The binder covers a mostly helical face of a DUF1311 domain-containing protein from Enterobacteriaceae. Aromatic and aliphatic side chains fill the middle of this face, charged and polar ones lie toward one end, and loops border it. The binder is a three-helix miniprotein of 82 residues.

Target sequence: MKLNIILSTLLLTVSCAGSAASFDCHRATGTDEKTICTDRQLSELDTEMAIKYHWLKGLAGMGVAGEMEDTQRAWLKKRQSCGSDSACLRTRYRQRIQALDKIYDSIPGPVI

Starting binder: DDDEKAARISRLKEKLFIIEKKIEEKLEKKGLDRQVEFFADFFDFFIEKFAKKYKDNPEELIEKLEKLIRVLEEILDLLANQ

Modelled complex:
């Protein structure tokens, strides 16, 4: 005789399914954020985006860094509009990563 | 002098590789193997680009390596808080 039901319930409550580098999953309030935290692929895309964003912004001059902050803010609103639609969220993340990769390809040009 | 700058560049590269490994360890602990791969590629790409662009300008290379250290320390802190 096994108590699998109790163990399963505890695993769901203890397991923080995803992590995100750009926000704290324990304090997530938006439906987009909650969806990202429960989807491994979205969590991985968020981590890649956050690392690239901070890397490139940290090496950029003040003008480019400010532009990156503005475009990140605008992108976050677009991500929010996806709600819980995982395909929409994946598209938003891949598009943002592609935009960051274009900045990356211009280095060590005028950006750095 | 040139010997002093070369020694400083060597120490900065050593510190960068240590921080890079710490970031990889954090990503590995989270099971983020794909992210380990892209991060290592990203790091190698930047080190190679800096070495190529500033090969005749050690003062600028030193400045860029110091800036990259601060950026990687920020990324390491970002990953530690999750």
């Amino acid at each position: 005789m096994k108590l699998n039901i109790i163990l399963s319930t505890l695993l769901l409550t203890v397991s923080c399914a995803g992590s995100a580098a750009s926000f704290d999953c324990h304090r997530a309030t938006g439906t987009d954020e909650k969806t990202i935290c429960t989807d491994r692929q979205l969590s991985e895309l968020d981590t890649e985006m956050a690392i690239k964003y901070h890397w490139l912004k940290g090496l950029a001059g003040m003008g480019v860094a400010g532009e990156m902050e503005d475009t990140q803010r605008a992108w976050l609103k677009k991500r929010q509009s996806c709600g819980s639609d995982s395909a929409c969220l994946r598209t938003r993340y891949r598009q943002r990563i592609q935009a960051l990769d274009k900045i990356y390809d211009s280095i060590p040009g005028p950006v750095i | 002098d040139d010997d002093e700058k070369a020694a400083r560049i060597s120490r900065l590269k050593e510190k960068l590789f240590i921080i890079e490994k710490k970031i990889e360890e954090k990503l590995e602990k989270k099971g983020l193997d794909r992210q380990v791969e892209f991060f290592a590629d990203f790091f190698d790409f930047f080190i190679e680009k800096f070495a190529k662009k500033y090969k005749d300008n050690p003062e600028e290379l030193i400045e860029k390596l110091e800036k990259l250290i601060r950026v990687l320390e920020e990324i390491l802190d970002l990953l530690a808080n999750q």

All structures and effects described here are computed, with predicted complexes scored at their interface and nothing measured. Each candidate makes one or two swaps in the binder and is compared with the current lead, initially the starting design.

The first candidate puts asparagine in place of Leu79, a third-helix residue that only grazes the target's Thr47. It is far inferior by the score. The model finds no reliable placement for it. So slight a contact hardly explains this, and the leucine may instead support the binder's own fold.

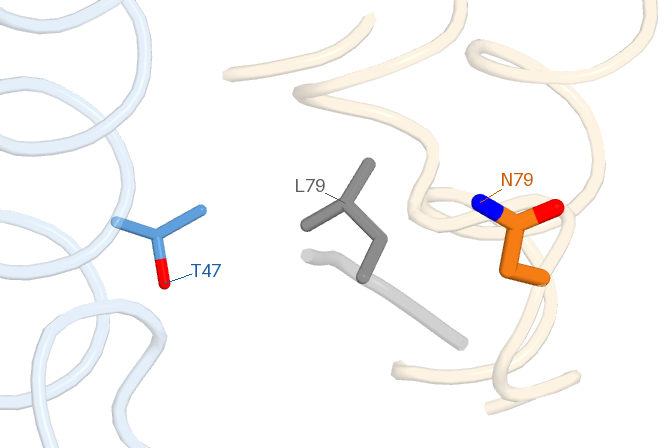
Asparagine in place of Leu79, overlaid on the earlier design's pose near Thr47, with the old side chain gray, the new one orange and target residues blue. The close-ups each come from a single predicted structure, whose polar contacts are dashed; a bond that most other predictions lack is treated as absent in the text.

On the second helix, glutamine goes in place of Phe43 and leucine in place of Phe46. Both rings rest on the target's Trp55, and Phe46 also reaches Leu59, Tyr104, Ile107 and Ile112. By the model, binding becomes much less likely. Gln43 hydrogen-bonds to Trp55, but Leu46 keeps only Trp55 and Ile107. One polar bond probably cannot repay the lost hydrophobic coverage.

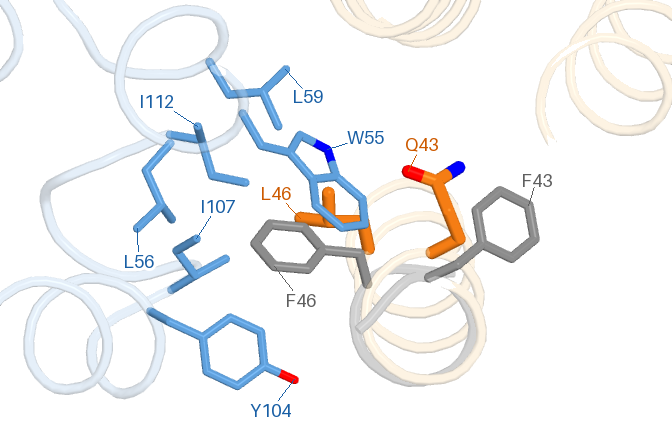
Glutamine in place of Phe43 and leucine in place of Phe46, with the target's Trp55, Leu59 and Tyr104.

Farther along that helix come alanine in place of Lys49 and isoleucine in place of Phe50. The lysine brushes the target's Ile107 and Pro108, the phenylalanine its Leu59 and Ile112. This pair is superior by the score and becomes the current lead. Both new residues merely skim the target's Ile112, so the contacts leave the gain unexplained.

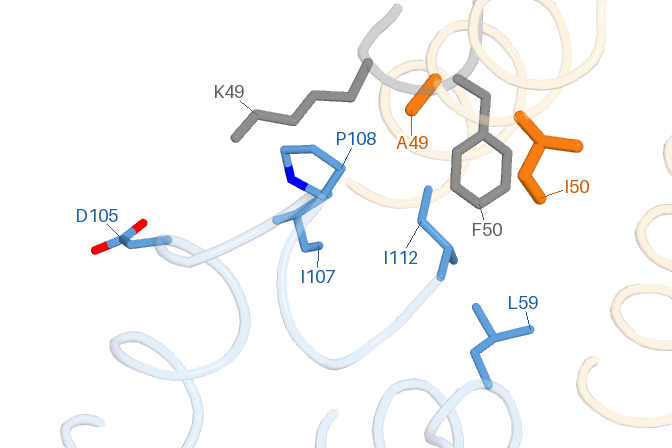
Alanine in place of Lys49 and isoleucine in place of Phe50, near the target's Ile107, Pro108 and Ile112.

Another candidate has tryptophan in place of Tyr54, which lightly touches the target's Ile112, and phenylalanine in place of Leu72, which sits against its Trp55. It is much less likely to bind, by the model. No dependable complex emerges. Both side chains grow, and either could crowd the binder's helices or the interface.

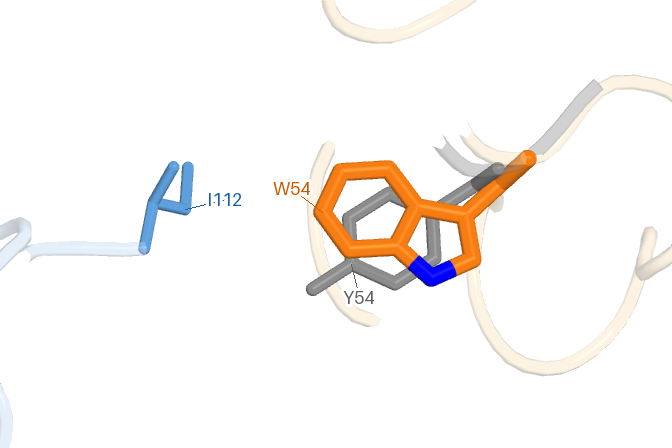
Tryptophan in place of Tyr54, beside the target's Ile112.

Isoleucine in place of Phe46 comes with isoleucine in place of Lys67. The ring spans the target's hydrophobic patch from Trp55 to Ile112, and the third-helix lysine lies on its Leu59. The score rates the result far inferior. Its position on the target is uncertain. A short, branched side chain probably cannot cover what the ring does, though the lysine swap may share the blame.

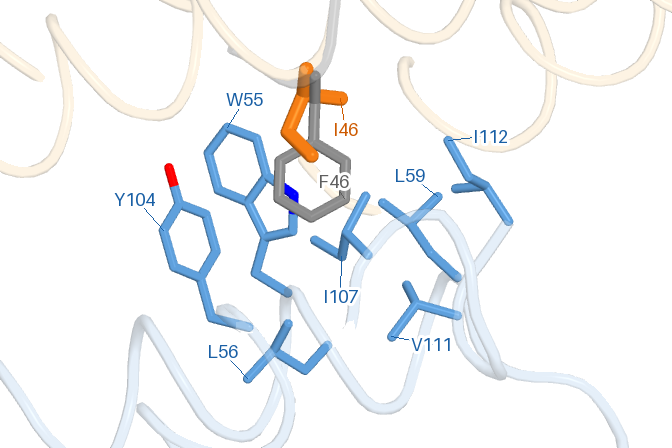
Isoleucine in place of Phe46, overlaid on the earlier design's pose with the target's Trp55, Leu59, Tyr104 and Ile112.

In the loop after the first helix, glutamine goes in place of Leu32, which lies against the target's Glu44 and Thr47. The model finds this candidate more likely to bind, and it takes over as the current lead. Gln32 keeps both contacts and adds hydrogen bonds to the target's Ser43 and Thr47, while the binder's Gln35 shifts onto Glu44 and Thr47. An amide appears to suit this polar stretch because it can both pack and hydrogen-bond.

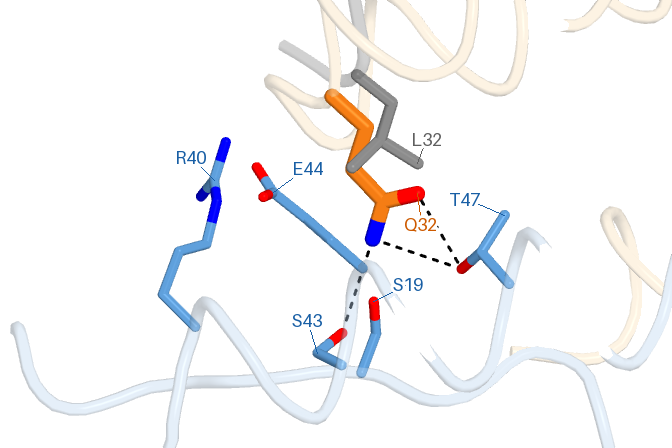
Glutamine in place of Leu32, with the target's Ser43, Glu44 and Thr47.

Next are glutamate in place of Lys30, which grazes the target's Ser19 from the first helix, and valine in place of Ile50, which now rests on its Ile112. By the score, the pair is far inferior. Glu30 still grazes Ser19, Val50 scarcely reaches Ile112, and the binder's Gln32 loses its bond to Ser43. Thinner packing may contribute, as may reversing a charge near the target's acidic residues.

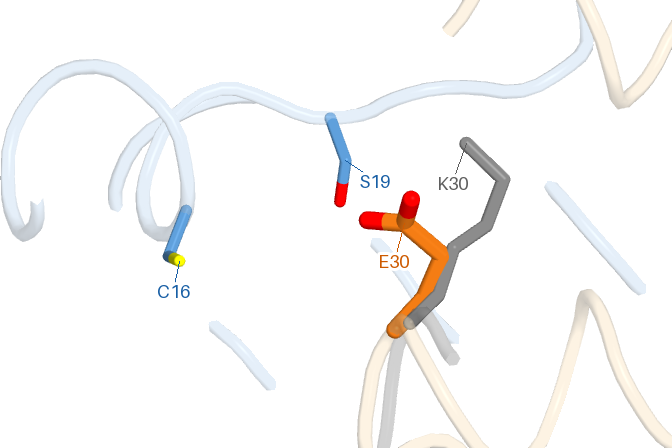
Glutamate in place of Lys30, near the target's Cys16 and Ser19.

Lysine returns in place of Ala49, which skims the target's Ile107 and Ile112, together with asparagine in place of Gln82, the terminal residue that touches its Ala20 and bonds to the Ala21 backbone. The model sees about the same likelihood of binding, and the current lead stays. Lys49 makes no lasting contact. Asn82 bonds to the target's backbone at Ala21 and Asp24 and meets Phe23, but Gln32 loses its Ser43 bond. Gains and losses may cancel.

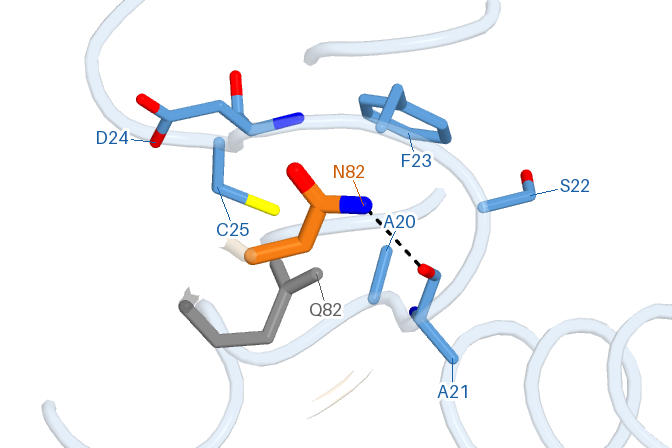
Asparagine in place of Gln82, along the target's Ala20 to Cys25.

Arginine in place of Leu27 is paired with proline in place of Gly31. The first-helix leucine packs against the target's Ile51, and the loop glycine's backbone hydrogen-bonds to its Arg40. Binding is far less likely, by the model. It cannot settle on an arrangement for the two chains. A charge beside Ile51 could be costly, and so could proline's rigid backbone in the turn.

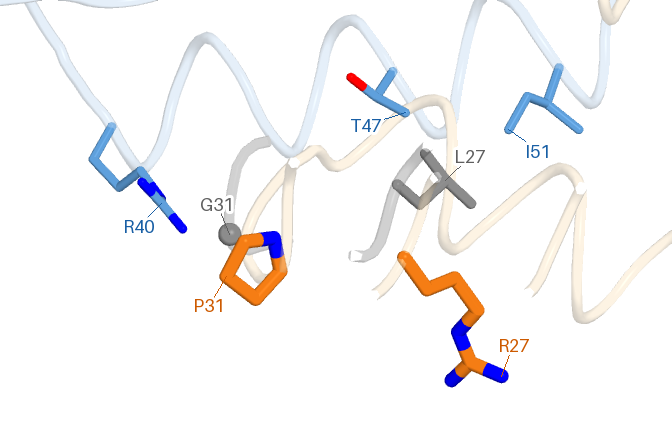
Arginine in place of Leu27 and proline in place of Gly31, overlaid on the earlier design's pose near the target's Arg40 and Ile51.

Threonine goes in place of Phe46, still spread across the hydrophobic patch, and serine in place of Lys53, which lies on the target's Ile112 and bonds to its backbone. This candidate proves far inferior by the score. Thr46 touches only Trp55, and Ser53 meets the target's Pro110 without the backbone bond. Both side chains seem too short for their former partners.

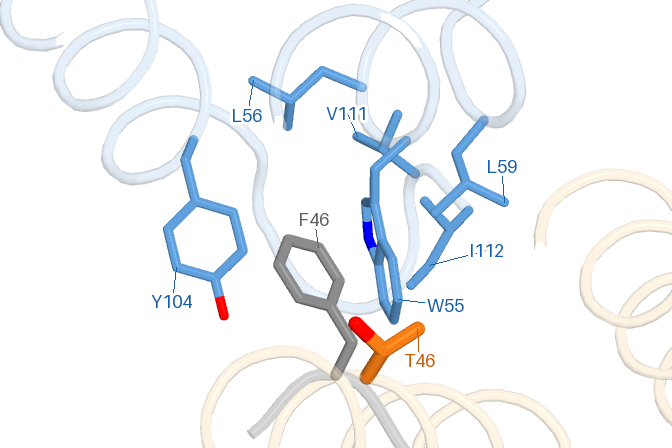
Threonine in place of Phe46, with the target's Trp55, Leu56, Leu59, Tyr104 and Ile112.

Methionine in place of Leu78, a third-helix residue resting on the target's His54, accompanies asparagine in place of Gln82, again beside its Ala20 and Ala21. Together they are superior by the score and form the new current lead. Met78 reaches the target's Ala21 and Ala50 as well as His54, while Asn82 keeps the Ala21 bond and lies along Phe23 and Asp24. Methionine's longer, flexible chain plausibly fills the space between loop and helix, although neither swap is tested alone. The Gln32 bond to Ser43 disappears, suggesting it is dispensable.

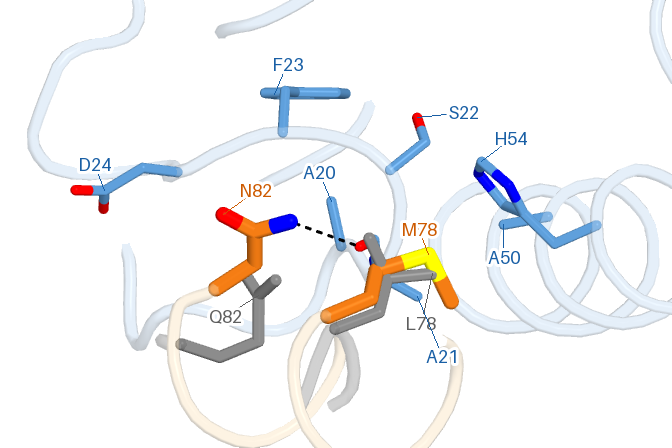
Methionine in place of Leu78 and asparagine in place of Gln82, with the target's Ala21, Phe23, Asp24, Ala50 and His54.

The next candidate carries leucine in place of Phe38, a second-helix ring covering the target's Glu48, Ile51 and Lys52, and glutamine in place of Lys53, the partner of its Ile112. The model judges it much less likely to bind. Leu38 only brushes Glu48, and Gln53 moves to the target's Pro110, giving up the backbone bond. Two separate holds probably loosen at once.

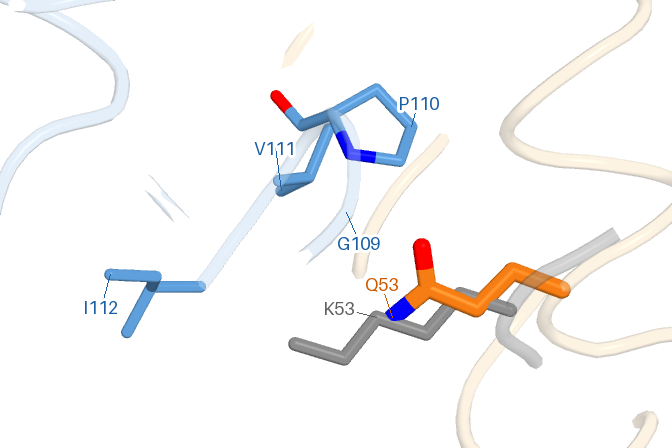
Glutamine in place of Lys53, beside the target's Gly109 to Ile112.

Proline goes in place of Lys30, which skims the target's Gly18 to Ala20, and methionine in place of Phe42, which lies against its Lys52, Trp55 and Tyr104. The score is far inferior. No trustworthy binding mode is predicted. Proline could distort the end of the first helix, and methionine lacks the flat face that suits aromatic neighbors.

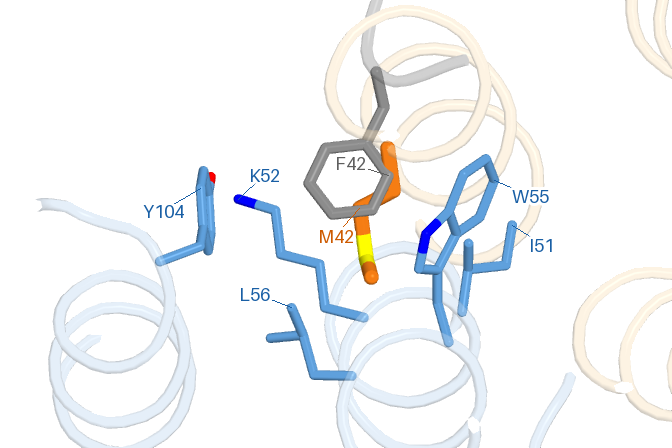
Methionine in place of Phe42, overlaid on the earlier design's pose with the target's Lys52, Trp55 and Tyr104.

A single swap puts aspartate in place of Gly31, whose backbone bonds to the target's Arg40. By the model, this is less likely to bind. Asp31 nevertheless keeps that bond and adds a salt bridge to Arg40, while the binder's Phe46 loses the target's Leu56 and its Ile75 loses His54. An exposed salt bridge may be worth little, and the turn may need glycine's backbone freedom.

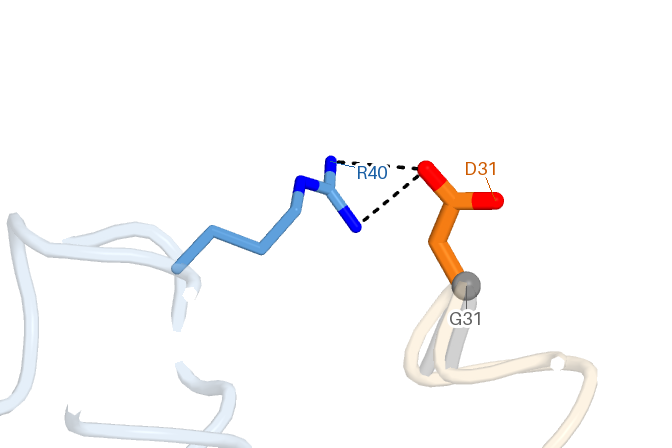
Aspartate in place of Gly31, beside the target's Arg40.

Serine in place of Gln32 comes with tyrosine in place of Leu72. The glutamine now bonds to the target's Thr47 and Ser19 backbone, and the leucine rests on its Trp55. The combination is far inferior by the score. Ser32 loses those bonds, and although Tyr72 still meets Trp55, the binder shifts, pulling its Phe38 off Glu48 and Ile51 and its Phe39 off Trp55. Serine's short reach or tyrosine's bulk could be responsible.

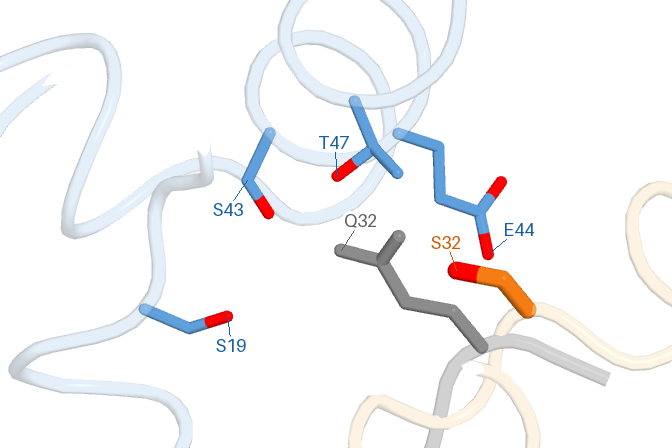
Serine in place of Gln32, with the target's Ser19, Glu44 and Thr47.

Leucine returns in place of Gln32, with its bonds to the target's Ser19 and Thr47, alongside lysine in place of Phe45, a second-helix ring on its Tyr104 and Ile107. Binding is less likely, by the model. Leu32 packs against the target's Ala20, Glu44 and Thr47 without side-chain hydrogen bonds, and Lys45 hardly reaches Tyr104. This fits the earlier preference for glutamine, though losing the ring may also matter.

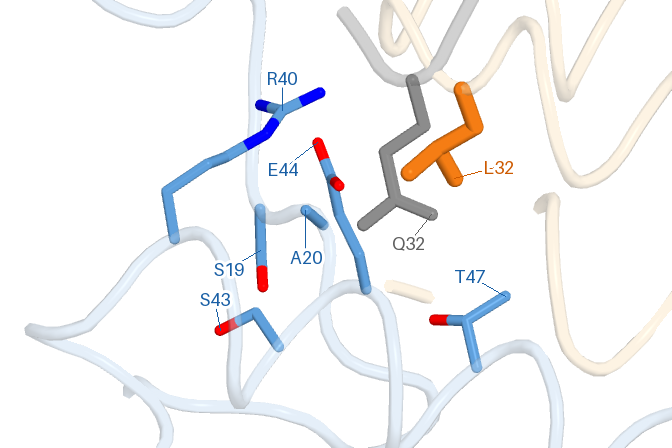
Leucine in place of Gln32, with the target's Ser19, Ala20, Glu44 and Thr47.

The best design overall carries Gln32, Ala49, Ile50, Met78 and Asn82. It is far superior to the start by the score, and its interface is predicted with confidence.

Final binder: DDDEKAARISRLKEKLFIIEKKIEEKLEKKGQDRQVEFFADFFDFFIEAIAKKYKDNPEELIEKLEKLIRVLEEILDMLANN

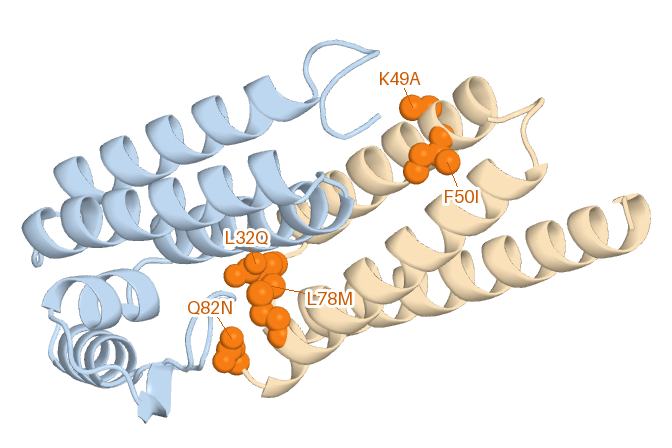
The final complex, with the target pale blue, the binder pale orange and the side chains that differ from the start as orange spheres.

The predictions favor broad hydrophobic coverage of the target's Trp55 and the surrounding Ile51, Leu56, Leu59 and Tyr104. Binder phenylalanines at 38, 39, 42, 43, 45 and 46 supply much of it, supported by Leu27, Leu68, Val71, Leu72 and Ile75. At the edges, they favor glutamine at binder position 32 for the target's Thr47, glycine at 31 beside its Arg40, lysine at 53 for its Ile112, and methionine at 78 with asparagine at 82 against the loop around its Ala21.

They argue against trading the rings for smaller or polar side chains, enlarging Leu72, and putting proline at 30 or 31, though that evidence comes from paired swaps. Single swaps warn against asparagine at 79 and against giving up Gly31 for a salt bridge. Polar contacts appear most useful at the rim, where they leave the central packing intact.